# Binding a mixed polar and nonpolar face of a response regulator

A surface that mixes exposed aromatic rings with charged side chains poses a chemical problem: a binder has to cover the nonpolar parts without stranding polar groups away from water. The site studied here, on a two-component system response regulator from Rhodobacterales, is such a surface.

Target sequence: MPDCALTQDILIVEDNDDDFEAVERALTRQRQVANPIRRFRDGEEVWNYLTGNGKFSDTGVPRHPGLVLLDLNMPGIDGRQVLARIRSNHDLARIPVVIMTTSVDERDVEDCYAEGANTYLRKPVSWTEFSETVGQLYDYWFRFALRPK

Starting minibinder, 93 residues: SEEEALIAYAVRVAKLALKFNKQALKVFEKRIKEAKEAGDEKETEKLKEKARTLLEVPGPPFAGMGERFGEKSPAMRENVETQKRLEEQAAAL

Predicted complex (target, then binder):
């Protein structure tokens, strides 16, 4: 259990290919993460994955993910709805969730934190600073933690 | 040295995490106050539980950083103490 964080999936919920690729590059090329990365393009898909429903019913509920990077504006169930569902589900409520969005509206920021986002990141004009921040958050959750035993 | 550089980086990472934890706690304090003033007891309790759950998520990584770097770095010990105070504030909500 304690060492599971180093092998737990990182879920990236992002419909935009360029944005997904930038986040993926920050994790794989700059940090050389060992964690499997799994992409979802919409909120319904990731929710079905987390609960073992829909097209994921044959595989069952997945192993608990270590981190979710979640875009707010997606087809179907939007990112705020996904976040709310994660935080209301007893088994999933403690998954770290980082919100990624272009929005700078303080109400959006407040709503996300009030719903339980661990971090709210504005998608930048320059991906260099964003990649550094994502890398630091990865290091925080996966690299610097002591593991019991 | 390489060790000093790693410790300095770990301190910066911890400060980044604290920044986000402080922002989140401020939002919960504001929203809980508003819910209490509106007499919305269900929303108040929902927000309190979310605040406690949120700060538990950063907890193990901070404890680990404290164990790895705290004896070698007063700045890291200060970060760990600050996180503990945030957790106490959330529990007291």
């Amino acid at each position: 259990m304690p060492d599971c964080a180093l092998t737990q999936d990182i879920l990236i919920v992002e419909d935009n290919d360029d944005d997904f690729e930038a986040v993926e590059r920050a994790l794989t090329r700059q940090r050389q993460v060992a964690n499997p990365i799994r992409r979802f393009r919409d909120g319904e898909e990731v929710w079905n994955y987390l609960t073992g429903n829909g097209k994921f019913s044959d595989t069952g509920v997945p192993r608990h993910p270590g981190l979710v990077l979640l875009d707010l504006n997606m087809p179907g169930i939007d990112g705020r709805q996904v976040l709310a569902r994660i935080r209301s589900n007893h088994d999933l409520a403690r998954i770290p969730v980082v919100i990624m969005t272009t929005s700078v509206d303080e109400r959006d920021v407040e709503d996300c934190y009030a719903e339980g986002a661990n971090t709210y990141l504005r998608k930048p004009v320059s991906w260099t600073e964003f990649s550094e921040t994502v890398g630091q958050l990865y290091d925080y959750w996966f690299r610097f933690a002591l593991r019991p035993k | 040295s390489e060790e000093e550089a790693l410790i300095a980086y770990a301190v910066r990472v911890a400060k980044l995490a604290l920044k986000f934890n402080k922002q989140a706690l401020k939002v919960f304090e504001k929203r809980i106050k508003e819910a209490k003033e509106a007499g919305d007891e269900k929303e108040t309790e929902k927000l309190k539980e979310k605040a406690r759950t949120l700060l538990e998520v950063p907890g193990p990584p901070f404890a680990g950083m404290g164990e790895r770097f705290g004896e070698k770095s007063p700045a890291m010990r200060e970060n760990v103490e600050t996180q503990k105070r945030l957790e106490e504030q959330a529990a007291a909500l």

Every effect described rests on a structure prediction model's interface score, so structures and outcomes alike were computed, not measured.

Two binder helices formed the starting interface. Helix 1 ran from target F144, past L137 and Y113, to the acidic pair E110 and D111. Helix 2 returned from target E115, past R94, to Y140 and F144. Each design was made from the running best and compared with it.

## The aromatic patches and the acidic edge

F28L/E56K made predicted binding far weaker. Binder F28, in helix 1, had rested against target Y113 and A114, while E56, in helix 2, had formed a salt bridge with target R94. The variant could not be placed reliably. A smaller nonpolar side chain and a positive charge beside an arginine were both plausible costs, but this design did not separate them.

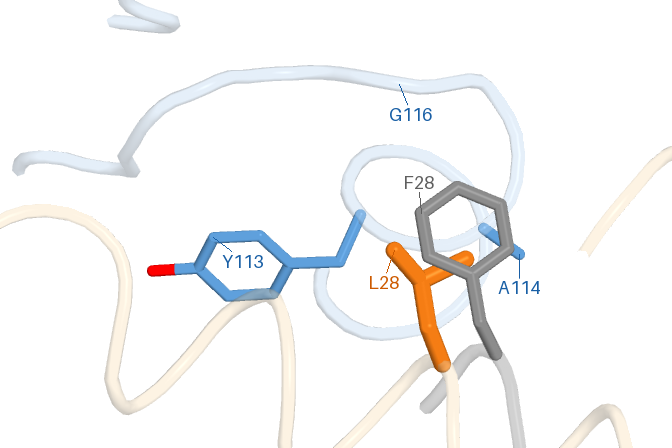
F28L is shown near target Y113, A114 and G116, with the old side chain gray, the new one orange and target residues blue. In every panel, a dashed line is a polar contact in that particular model; the description keeps to bonds found in a majority of the models.

With F62M, predicted binding was essentially unchanged, and the start remained the running best. The phenylalanine in helix 2 had touched target Y140, whereas methionine found no steady partner and the binder shifted. Binder L16 reached Y140, and K19 and F20 met target Q136, but Y9 lost target D139 and A10 lost target F144. These gains and losses may have cancelled.

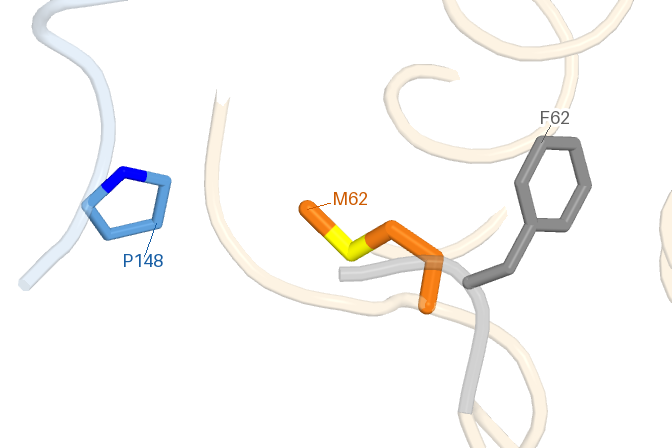
F62M is shown near target P148, with the old binder laid onto the new pose.

F20V was inferior by the score. From helix 1, the ring had spanned target T119, L121 and L137, of which valine reached only T119. The hydrogen bond from binder Q23 to target Y113 also disappeared, as did the packing of P58 against target Y140. Valine probably gave up nonpolar coverage without offering anything in exchange.

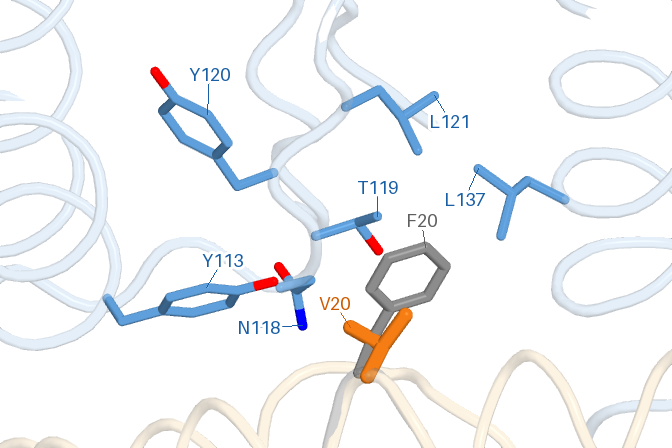
F20V is shown among target Y113, T119, L121 and L137.

Predicted binding became much weaker with R31H. This helix 1 arginine had lain against target E110 and A114 and formed salt bridges with E110 and D111. No dependable binding mode emerged for the variant. Histidine is shorter and mostly uncharged at neutral pH, so it presumably could not serve the acidic pair.

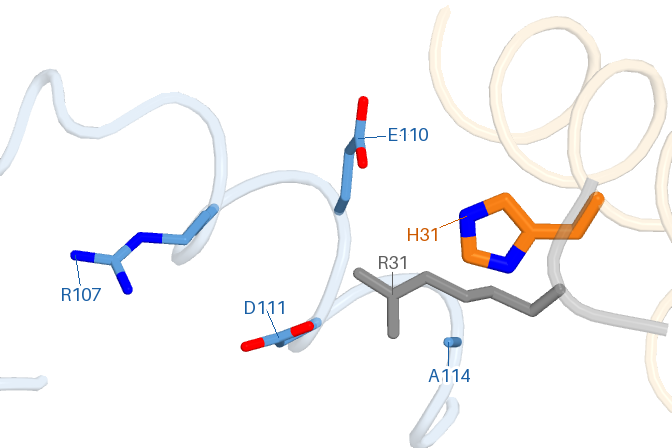
R31H is shown beside target R107, E110, D111 and A114.

## Helix 2 and the target's loops

T53L gave stronger predicted binding and became the running best. Threonine had only grazed target A93 and R94, whereas leucine settled against both. An arginine has a hydrocarbon stem beneath its charged tip, and that stem, together with the alanine methyl, probably suited the longer nonpolar side chain.

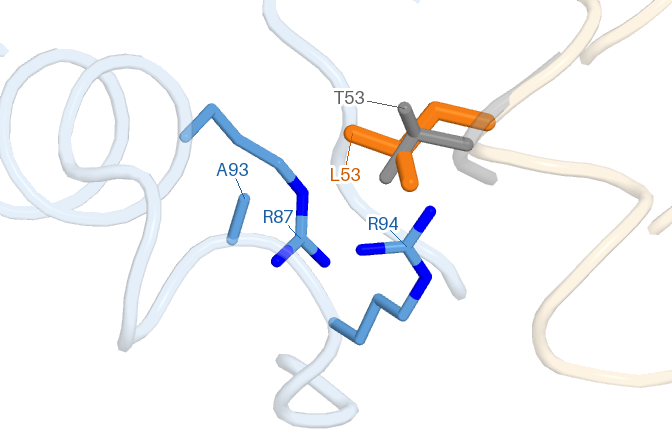
T53L is shown with target R87, A93 and R94.

K50I was far inferior by the score. Lysine had both leaned on target E115 and paired with its charge, but isoleucine kept only the packing. The binder moved, bringing L54 onto target G116 and taking M65 off target Y140. The lost salt bridge was the likeliest cause.

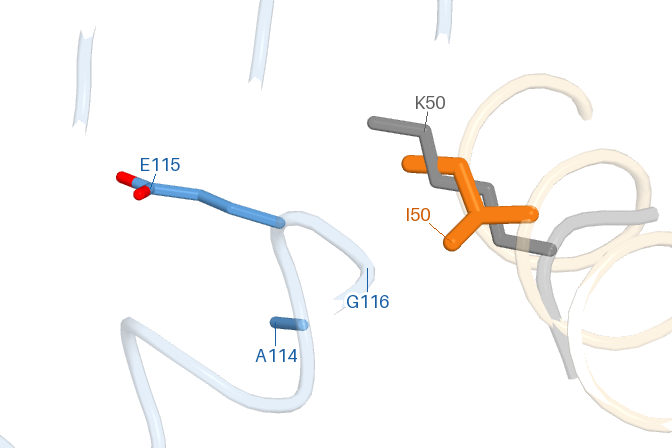
K50I is shown next to target A114, E115 and G116.

G64M left the score about level and was not kept. Glycine had scarcely reached target F144 and L146. Methionine lay along target A145, L146 and R147, and binder L54 gained contact with target G116. The contacts did not explain why this extra packing brought no benefit.

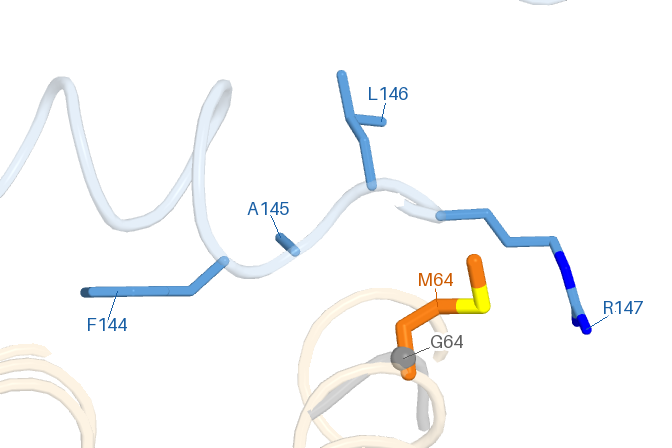
G64M is shown along target F144, A145, L146 and R147.

For L47K, predicted binding was far weaker. Leucine had made only a glancing contact with target A114, too little to explain so large an effect, and the variant's placement was uncertain. The leucine may have supported the binder's own helix packing, a role that a charged residue fills poorly.

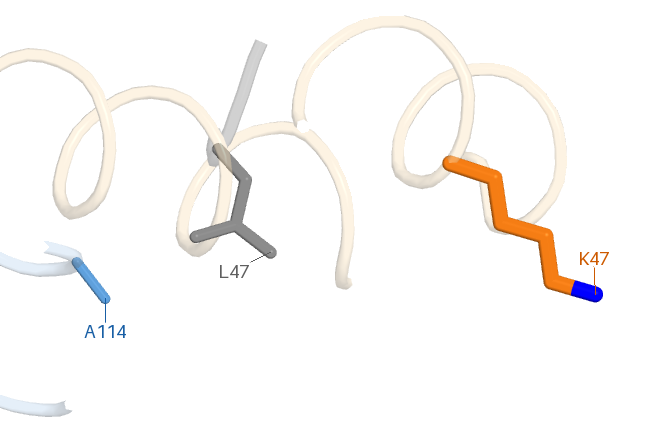
L47K is shown near target A114, with the variant laid onto the earlier design's pose.

The double mutation K50I/E56Q proved far inferior by the score. It removed the charges that had paired with target E115 and R94, and no trustworthy complex was obtained. Because K50I had been very costly alone, the result said little about E56Q.

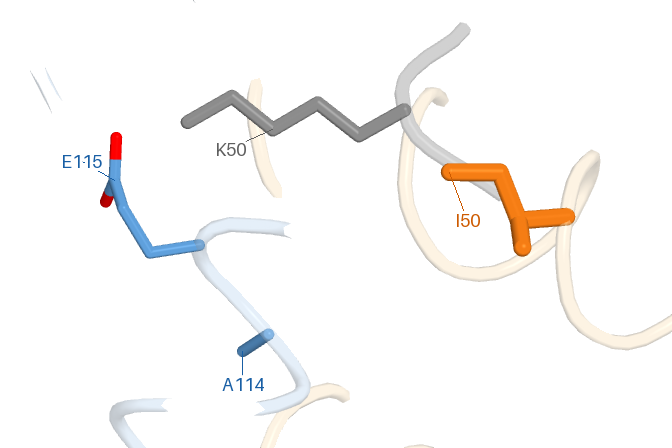
K50I is shown near target A114 and E115, with the variant laid onto the earlier design's pose.

## Around target Y113 and the C-terminal loop

L16A/F20N made no appreciable difference to predicted binding and was not carried forward. In helix 1, alanine gave up the leucine's contact with target Q136. Asparagine left target L121 and L137 but touched Y113 and T119, forming hydrogen bonds to Y113 and the N118 backbone. Binder Q23 lost its own bond to Y113, while L54 met target G116. Unlike valine, asparagine may have repaid lost packing with polar bonds, although it was never tested alone.

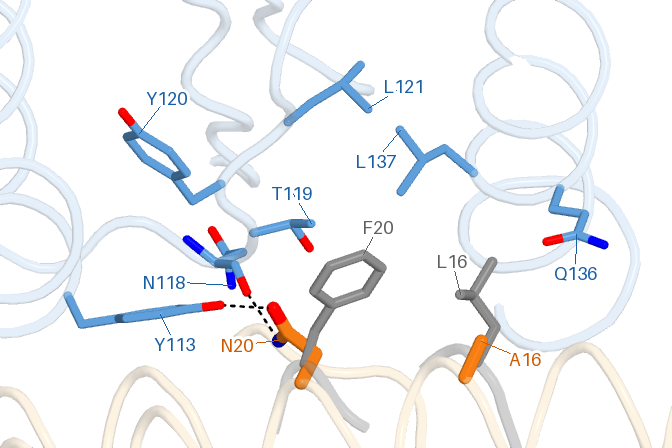
L16A/F20N is shown with target Y113, N118, T119, L121, Q136 and L137.

Weaker predicted binding followed F28L/R68E. Leucine kept target A114 but lost Y113, and glutamate, in helix 2, lacked the arginine's hydrogen bond to the backbone of target R143. Binder K50 and P58 gained contacts with target R87 and W141, respectively, but L54 left target N118 and P58 lost its backbone hydrogen bond to target Y140. Both designs containing F28L thus fared poorly, yet neither isolated it.

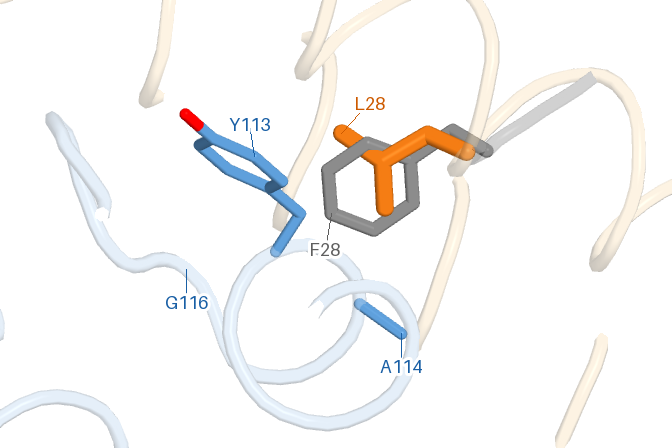
F28L is shown against target Y113, A114 and G116.

A24Y/P60Y scored on a par with the running best, which stayed in place. In helix 1, Y24 touched target Y113, as alanine already had. In helix 2, Y60 exchanged a marginal contact with target L146 for packing against P148. The added bulk appeared to be tolerated without net benefit.

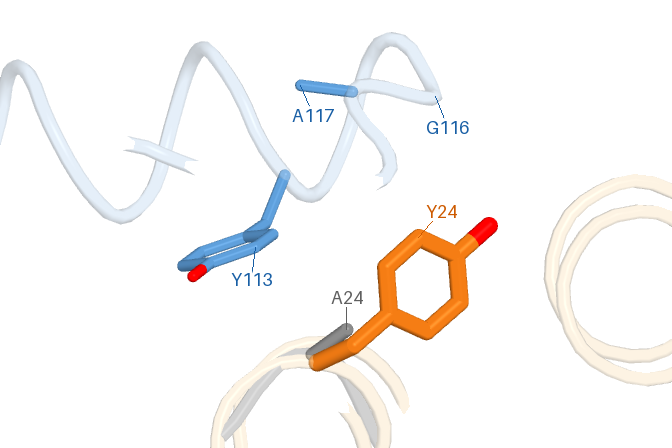
A24Y is shown beside target Y113, G116 and A117.

L54N/G64A was superior by the score, and both helix 2 mutations joined T53L in the running best. Leucine had rested on target N118, whereas asparagine formed hydrogen bonds to the backbone of G116 and A117. A64, much like glycine, only brushed target F144. Loops often expose backbone groups that an amide can satisfy, which made N54 the more obvious explanation. However, alanine generally stabilizes helices relative to glycine, so the credit could not be assigned.

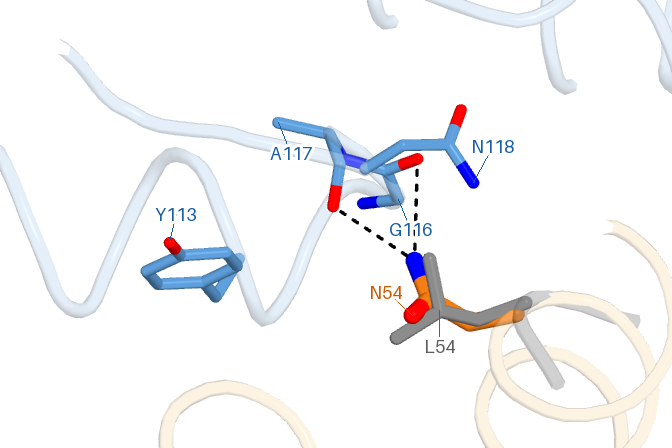
L54N is shown with target Y113, G116, A117 and N118.

## The contact with target Y140

F62H led to far weaker predicted binding. Histidine still touched target Y140, as phenylalanine had, but other contacts vanished: binder F28 with target Y113, L53 with target A93, and the N54 hydrogen bond to target G116. The more polar ring may have suited this spot poorly and disturbed the wider fit.

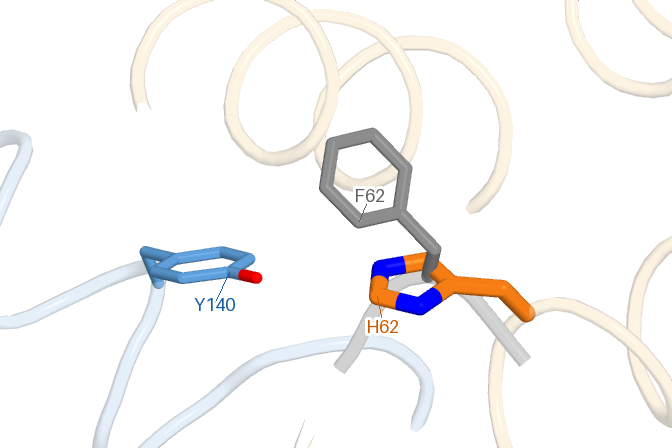
F62H is shown next to target Y140.

F62M, now made alongside T53L/L54N/G64A, gave stronger predicted binding and was kept. Methionine preserved the packing against target Y140 and added a backbone hydrogen bond to it. Binder P58 gained target W141, although R52 came close to the like charge of target R94. Since the same mutation had earlier been neutral, the flexible side chain's advantage probably depended on the intervening changes to helix 2.

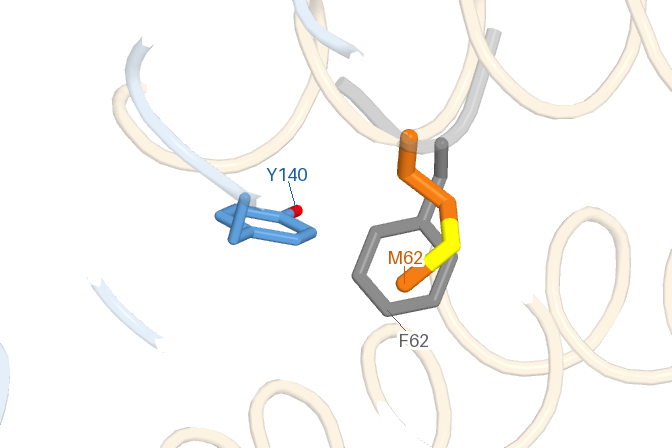
F62M is shown next to target Y140.

## The whole interface

The best design overall carried T53L/L54N/F62M/G64A. It was far superior to the start by the score, and its interface was predicted with confidence.

Final sequence: SEEEALIAYAVRVAKLALKFNKQALKVFEKRIKEAKEAGDEKETEKLKEKARLNLEVPGPPMAAMGERFGEKSPAMRENVETQKRLEEQAAAL

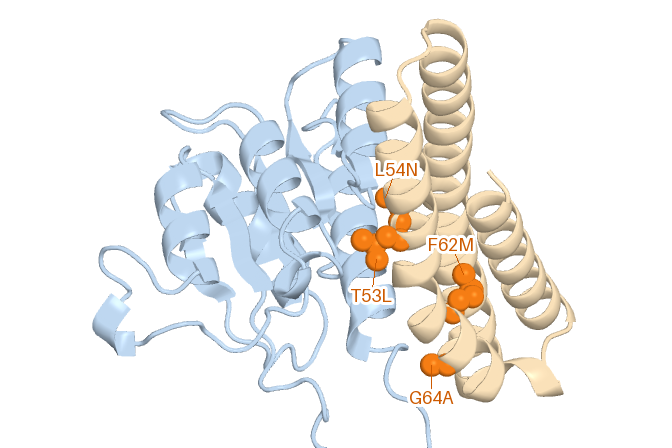
The final complex is shown with the target pale blue, the binder pale orange and the side chains that differ from the start as orange spheres.

The predictions favored a nonpolar core bordered by matched charges. Binder L6, Y9, A10, V13, M65 and F69 covered target F144, and A17, P58 and P61 lay against Y140, though none of these positions was varied. At the acidic edge, the favored residues were long and positive: R31 for target E110 and D111, and K50 for E115. Keeping F28 against target Y113 and E56 against R94 also looked prudent, on evidence from double mutations only.

Along helix 2, the predictions preferred leucine at 53 beside target A93 and R94, asparagine at 54 facing the loop backbone together with alanine at 64, and, in that setting, methionine at 62. Position 20 accepted either a large ring or, alongside L16A, a hydrogen-bonding amide.

They disfavored removing the charge at 31 or 50, and placing valine at 20, lysine at 47 or histidine at 62. Added bulk at 24, 60 and 64 brought no predicted gain, even where it created new contacts.